# Fitting a minibinder to the glycine cleavage system H protein

How can a binder grip a surface that mixes greasy side chains with charged ones? This site on the Limosilactobacillus glycine cleavage system H protein, built mostly from strands, sets aromatic rings beside acidic groups. Covering the rings sheds water favorably, but acids stripped of water need new partners.

Target sequence: MRELANPWHQEYQGRVVVLSLTTEAQRILGPVEYWDLPEVGAKVVSNQPLIVVMAKWRYTDLTLPVNGTVVARNPRAVGWAERGATDWILRIECN

Starting binder, 73 residues: LNMSLKEVIVELITLVRHQGDDEKAFALAEEALNDERFSYIFPDPLRQRILGVKDITRVIRMMGNALVEAERR

Computed backbone of the complex, before any changes:
């Protein structure tokens, strides 16, 4: 099974990074059905598997690519994911 | 147990990651692993392997991937 390395596309808006899945990550996972995301205000570190994704082709955890504080979650990606909600997932204010 | 397996897995995630109640999570996982409705997902060798795992996070991952594999058929 292919390794899911570095699944995050990162778009910076000042100190805030907007995270979405790369095209390769989307292909490996398939449509995501459920996201368990850290809460807004949570401190996150890049070496901890803080995200769980249940998707069509894989159930796995994900690490984040940055350290910081979660400032927003896409409401279409919190919990049971809406079909087609593949744009942004999290916004993190980087340390 | 009145839950689909997907609903069970979501509840397991909640119990462990948001409530810290590993004991309740192990109990729910065991109940689901022994549920006849899911026996086609957890054939006896796999079910016994999962029941022997002491790390609830690994249990949930094994159950989640078993579900994914069963739905590929």
């Amino acid at each position: 099974m292919r390794e899911l390395a570095n699944p995050w596309h990162q778009e910076y808006q000042g100190r805030v990074v907007v995270l979405s899945l790369t095209t390769e990550a989307q292909r490996i996972l398939g449509p995501v059905e459920y996201w368990d995301l850290p809460e807004v205000g949570a401190k996150v570190v890049s070496n901890q598997p803080l995200i769980v994704v249940m998707a069509k082709w894989r159930y796995t955890d994900l690490t984040l690519p940055v350290n910081g504080t979660v400032v927003a979650r896409n409401p279409r990606a919190v919990g049971w994911a809406e079909r087609g909600a593949t744009d942004w997932i999290l916004r993190i204010e980087c340390n | 147990l009145n839950m689909s397996l997907k609903e069970v897995i979501v509840e397991l995630i909640t119990l462990v990651r948001h409530q810290g109640d590993d004991e309740k999570a192990f109990a729910l996982a065991e109940e689901a692993l022994n549920d006849e409705r899911f026996s086609y997902i957890f054939p006896d060798p796999l079910r016994q392997r999962i029941l022997g795992v002491k790390d609830i996070t690994r249990v949930i991952r094994m159950m989640g991937n078993a579900l994914v594999e069963a739905e590929r058929r």

All structures and outcomes here are computed predictions, untested by experiment.

The binder uses two helices. Helix 1 meets the target's Glu33, Tyr34, Asp36 and Trp80, while helix 4 runs along its Trp57, Arg58, Tyr59 and Asp61. Each design mutates the best one so far, the incumbent, and is compared with it.

## 1. G64V and V68Y

Do G64V and V68Y undermine what the incumbent does well?

Prediction: Yes, severely.

In helix 4, Gly64 grazes target Tyr59, and Val68 rests against target Trp57 and Arg58. With both enlarged, no reliable complex emerges. Crowding is plausible, but neither mutation can be blamed alone.

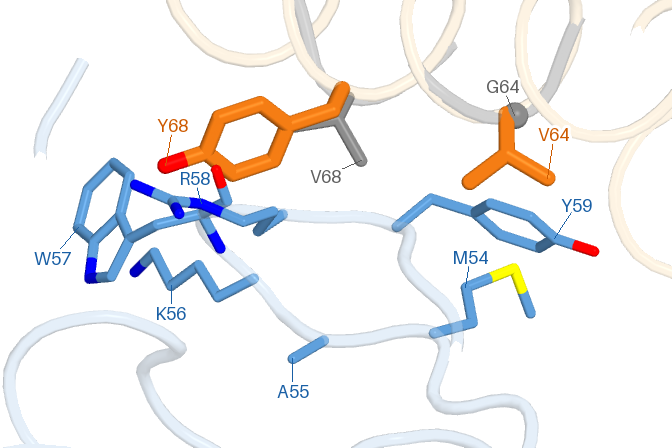
G64V and V68Y overlaid on the earlier pose, with old side chains gray, new ones orange, and target residues, including Trp57 and Tyr59, blue. Dashes in these pictures mark polar contacts in a single prediction; the text follows the consensus of the predictions, so the two can differ.

## 2. R17V

What happens to affinity when R17V enters helix 1?

Prediction: It falls sharply.

Binder Arg17 forms a salt bridge with target Asp36, lies against target Val52 and hydrogen-bonds to the target's Leu50 backbone. Valine can make neither polar link, which may explain why the binder finds no convincing position.

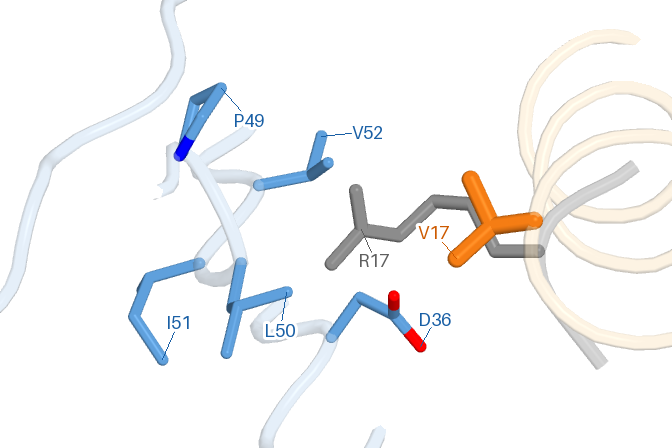
R17V beside target Asp36, Leu50 and Val52.

## 3. R61M and V68F

Do R61M and V68F raise binding?

Prediction: They don't; they lower it greatly.

Binder Arg61 pairs with target Asp61, and methionine removes its charge. Phenylalanine adds a ring where Val68 meets target Trp57 and Arg58. The resulting pose is uncertain, and either helix 4 mutation could be responsible.

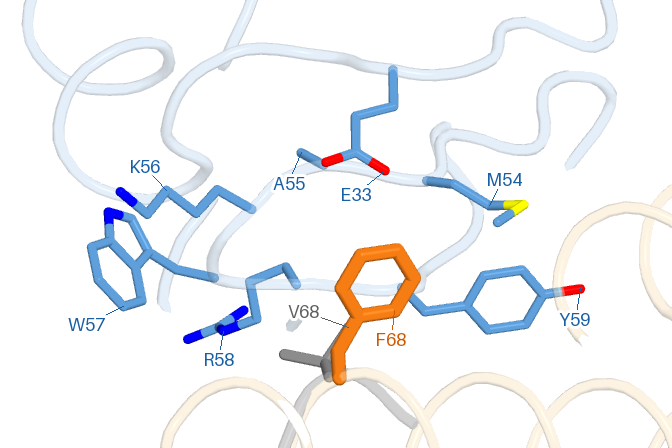
V68F near target Trp57, Arg58 and Tyr59.

## 4. V10W

May I ask whether V10W loosens the binder's hold?

Prediction: Yes, the hold is much reduced.

Val10, on helix 1, nestles against target Tyr34 and Trp80. Tryptophan might seem good company for those rings, yet it yields no dependable pose. The space probably suits something smaller.

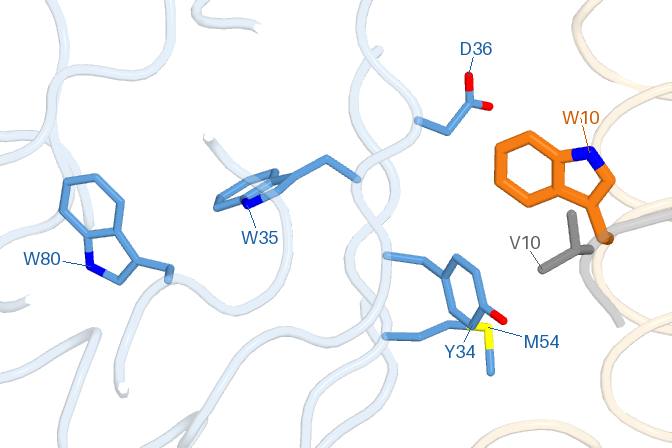
V10W with target Tyr34, Met54 and Trp80.

## 5. K6M

Where does K6M stand relative to the incumbent?

Prediction: Far behind.

Lys6, also on helix 1, touches target Met54 and forms a salt bridge with target Glu33. Methionine is similarly flexible but neutral, and the binder can no longer be placed with confidence. The charge appears to matter.

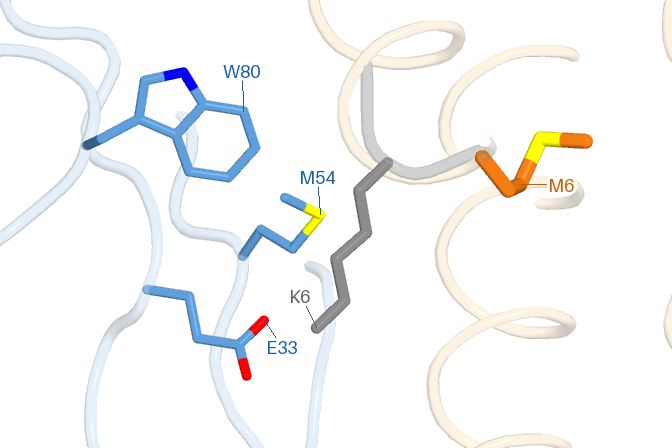
K6M overlaid on the earlier pose, near target Glu33, Met54 and Trp80.

## 6. R17L

In your assessment, does R17L damage binding?

Prediction: It does; binding suffers badly.

Leucine gives up arginine's polar links and only brushes target Asp36 and Val52. Binder Lys6 also loses target Met54, and binder Ile13 loses target Tyr34. Extra hydrocarbon beyond valine seems no substitute for arginine's reach and polar tip.

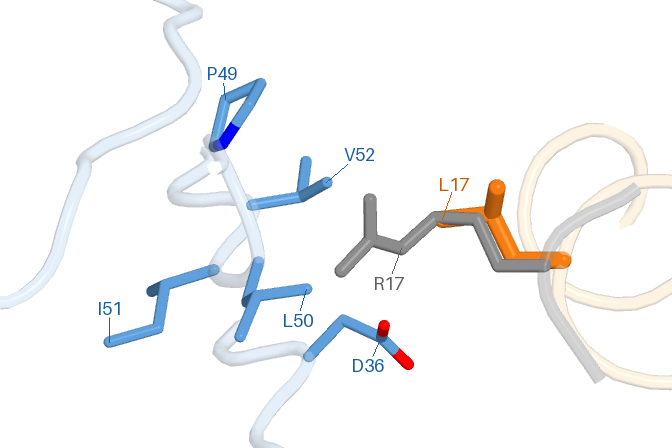
R17L near target Asp36, Leu50 and Val52.

## 7. N65D

Does N65D undermine the incumbent's grip?

Prediction: Yes, it does.

Asn65, on helix 4, lies against target Tyr59 and hydrogen-bonds to its backbone. Aspartate has nearly the same shape but scarcely meets that residue, probably because it lacks the amide's hydrogen-bond donor. Binder Arg72 also leaves target Trp57 and approaches the target's similarly charged Arg58.

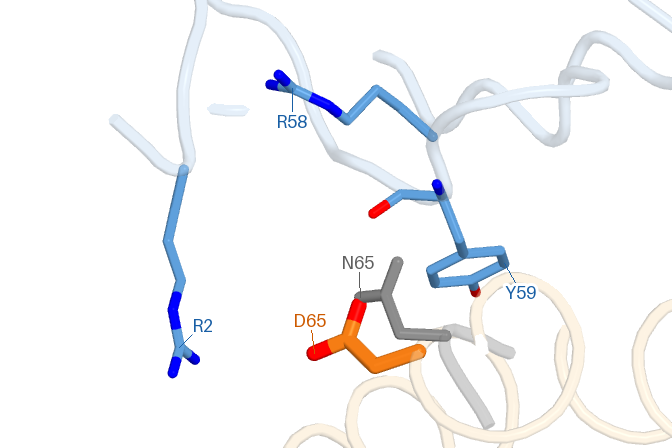
N65D with target Arg2, Arg58 and Tyr59.

## 8. I9Y

What happens to affinity with I9Y?

Prediction: It falls steeply.

Ile9, on helix 1, contacts target Tyr59. Tyrosine keeps that contact and adds target Met54. However, binder Ile13 trades target Tyr34 and Tyr59 for Val52, and binder Arg17 switches from target Asp36 to Asp61. The ring seems to unsettle its neighbors, outweighing the contacts gained.

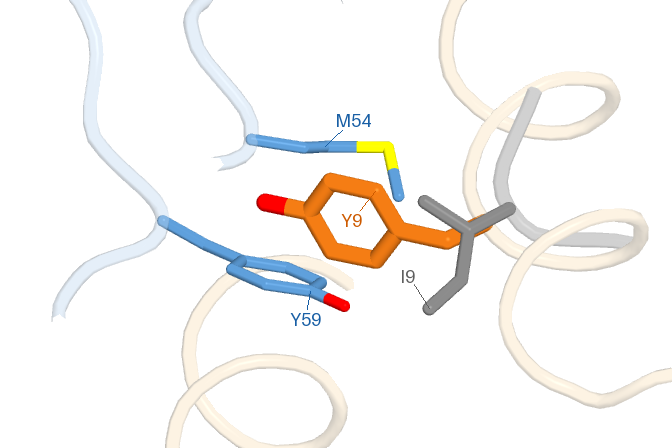
I9Y beside target Met54 and Tyr59.

## 9. R61S and V68I

Do R61S and V68I raise binding?

Prediction: They do, and this design replaces the starting binder as incumbent.

Binder Ser61 still touches target Tyr59, although the salt bridge to target Asp61 is gone. Binder Ile68 keeps target Trp57 and Arg58 and adds Tyr59, which binder Ile60 now meets too. A modest aliphatic extension may fit this strand well, but the two mutations' contributions cannot be separated.

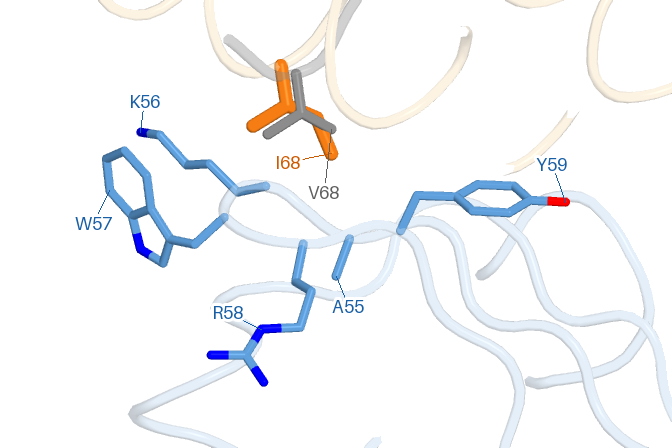
V68I alongside target Trp57, Arg58 and Tyr59.

## 10. R72V

Might I ask whether R72V reduces the binder's hold?

Prediction: Yes, the hold weakens.

Arg72, near the end of helix 4, leans on target Trp57 and hydrogen-bonds to its backbone. Valine preserves only the packing, so the missing bond is a likely cost.

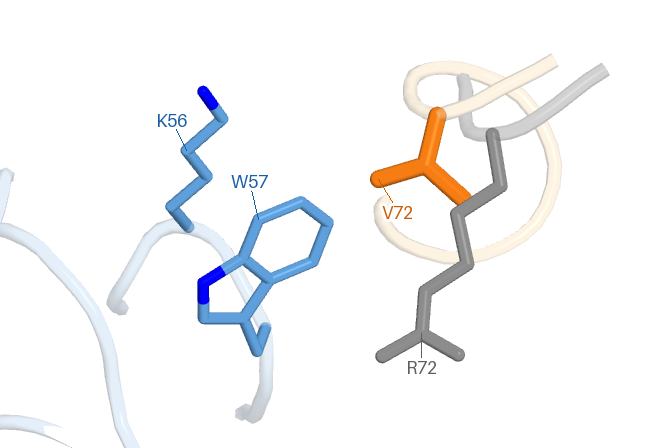
R72V near target Lys56 and Trp57.

## 11. R72L

Where would you place R72L relative to the incumbent?

Prediction: Behind it.

Leucine also meets target Trp57 without arginine's backbone bond. Apparently a larger nonpolar side chain cannot make up the difference, and the binder keeps Arg72.

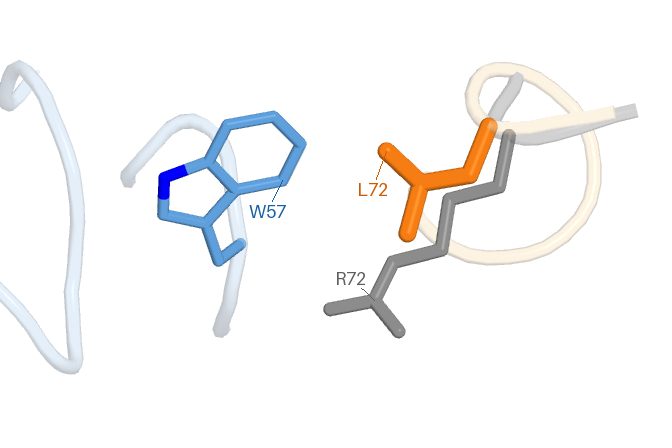
R72L beside target Trp57.

## 12. I60R

Would you judge that I60R damages binding?

Prediction: It doesn't; binding improves, and the mutation is kept.

Ile60, on helix 4, rests on target Tyr59. Arginine instead reaches target Val52 and pairs with target Asp61, plausibly replacing the partner that acid lost through R61S. Binder Ile9 and Val10 gain target Met54, while binder Ile13, Ser61 and Asn65 lose packing against target Tyr59.

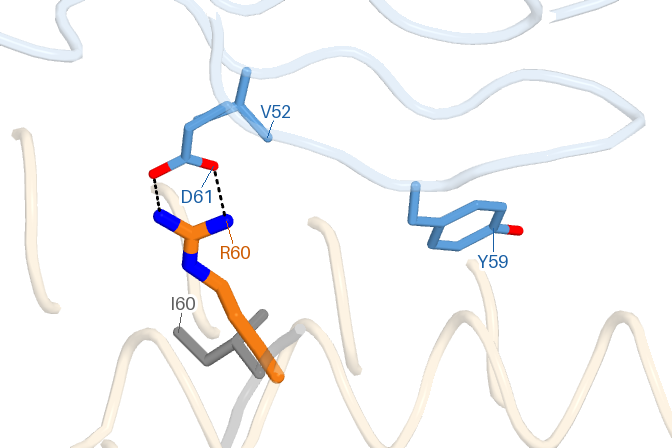
I60R with target Val52, Tyr59 and Asp61.

## 13. T57D

Does T57D undermine what the incumbent does well?

Prediction: No, it builds on it and is carried forward.

Thr57, on helix 4, skims target Asp61, and aspartate puts a like charge there, normally a penalty. Meanwhile, binder Arg17 leaves target Asp36 and Val52 to pair with Asp61, and binder Asn65 regains packing against target Tyr59. This rearrangement may compensate, but the aspartate's own contact does not explain the gain.

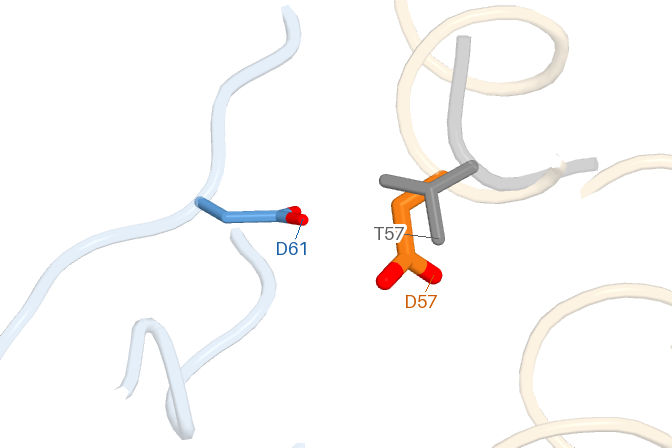
T57D beside target Asp61.

## 14. R17Q

What happens to affinity when R17Q is introduced?

Prediction: It falls.

Binder Arg17 now hydrogen-bonds to the target backbone at Pro49 and Leu50, besides pairing with Asp61. Glutamine merely rests against target Val52, and binder Asn65 loses its packing on target Tyr59. Polarity alone seems insufficient without arginine's length and charge.

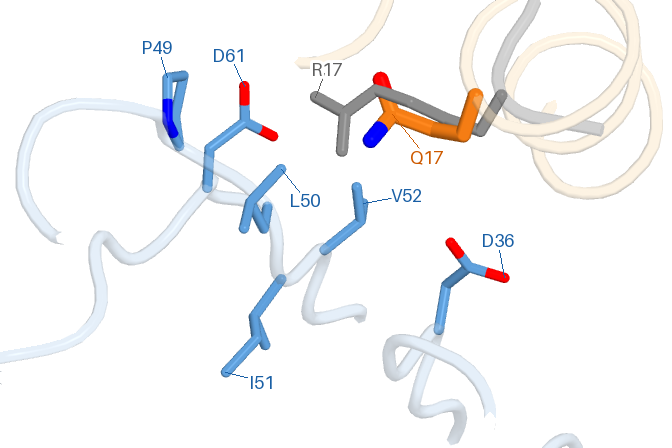
R17Q among target Pro49, Leu50, Val52 and Asp61.

## 15. R72E

Does R72E raise binding?

Prediction: It doesn't; binding is about flat, and the incumbent stays.

By now, binder Arg72 touches target Trp57 without the backbone bond it had in designs 10 and 11's parent. Glutamate hardly reaches that residue, but there is probably less to lose.

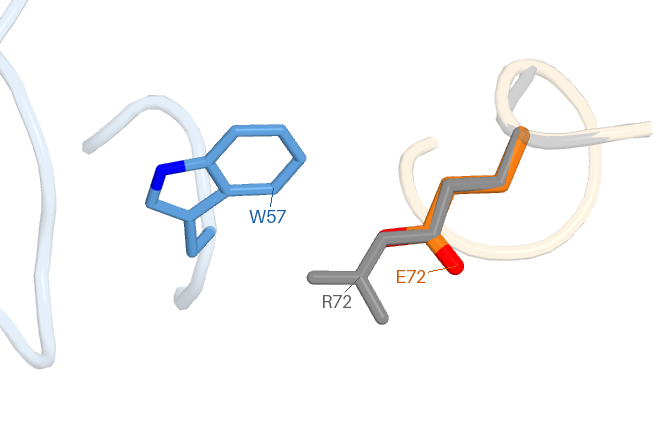
R72E near target Trp57.

## 16. D57E and G64A

If I may ask, do D57E and G64A loosen the hold?

Prediction: Yes, greatly.

Binder Glu57 remains near the like charge of target Asp61, while binder Ala64 presses on target Tyr59, which glycine only grazes. Binder Asn65 loses both its packing and its backbone bond there, and binder Ile13 loses target Tyr34. The added methyl may wedge helix 4 away, though neither mutation is tested alone.

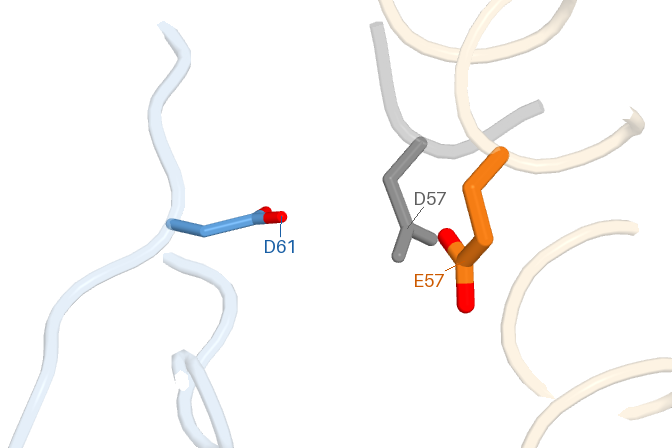
D57E beside target Asp61.

## What this target wants

Design 13 is the overall best. It carries T57D, I60R, R61S and V68I and is predicted to bind far better than the starting binder.

Final sequence: LNMSLKEVIVELITLVRHQGDDEKAFALAEEALNDERFSYIFPDPLRQRILGVKDIDRVRSMMGNALIEAERR

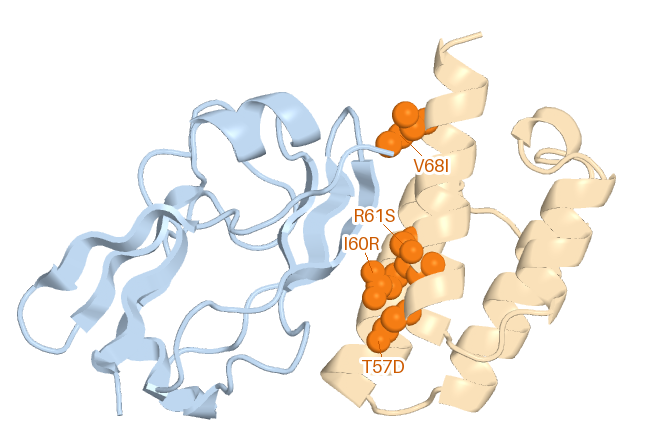
The final complex, with the target pale blue, the binder pale orange, and side chains that differ from the start as orange spheres.

On helix 1, the predictions favor compact aliphatic side chains flanked by positive charges. Binder Ile9, Val10 and Ile13 cover the target's Tyr34, Val52, Met54, Tyr59 and Trp80. Binder Lys6 pairs with target Glu33, and binder Arg17 reaches both an acid and a loop backbone. Binder His18 hydrogen-bonds to target Asp36, though, like Ile13, it is never varied.

On helix 4, they favor Arg60 opposite target Asp61, the Asn65 amide against the target's Tyr59 backbone, and a medium aliphatic side chain at position 68. Binder Asp57 helps for unclear reasons, and Arg72 seems most valuable when it bonds to the target backbone.

The predictions disfavor large rings at binder positions 9 and 10, neutral replacements at 6 and 17, and an acid at 65. Rings at 68 and anything larger than glycine at 64 also look risky, although that evidence comes only from paired mutations.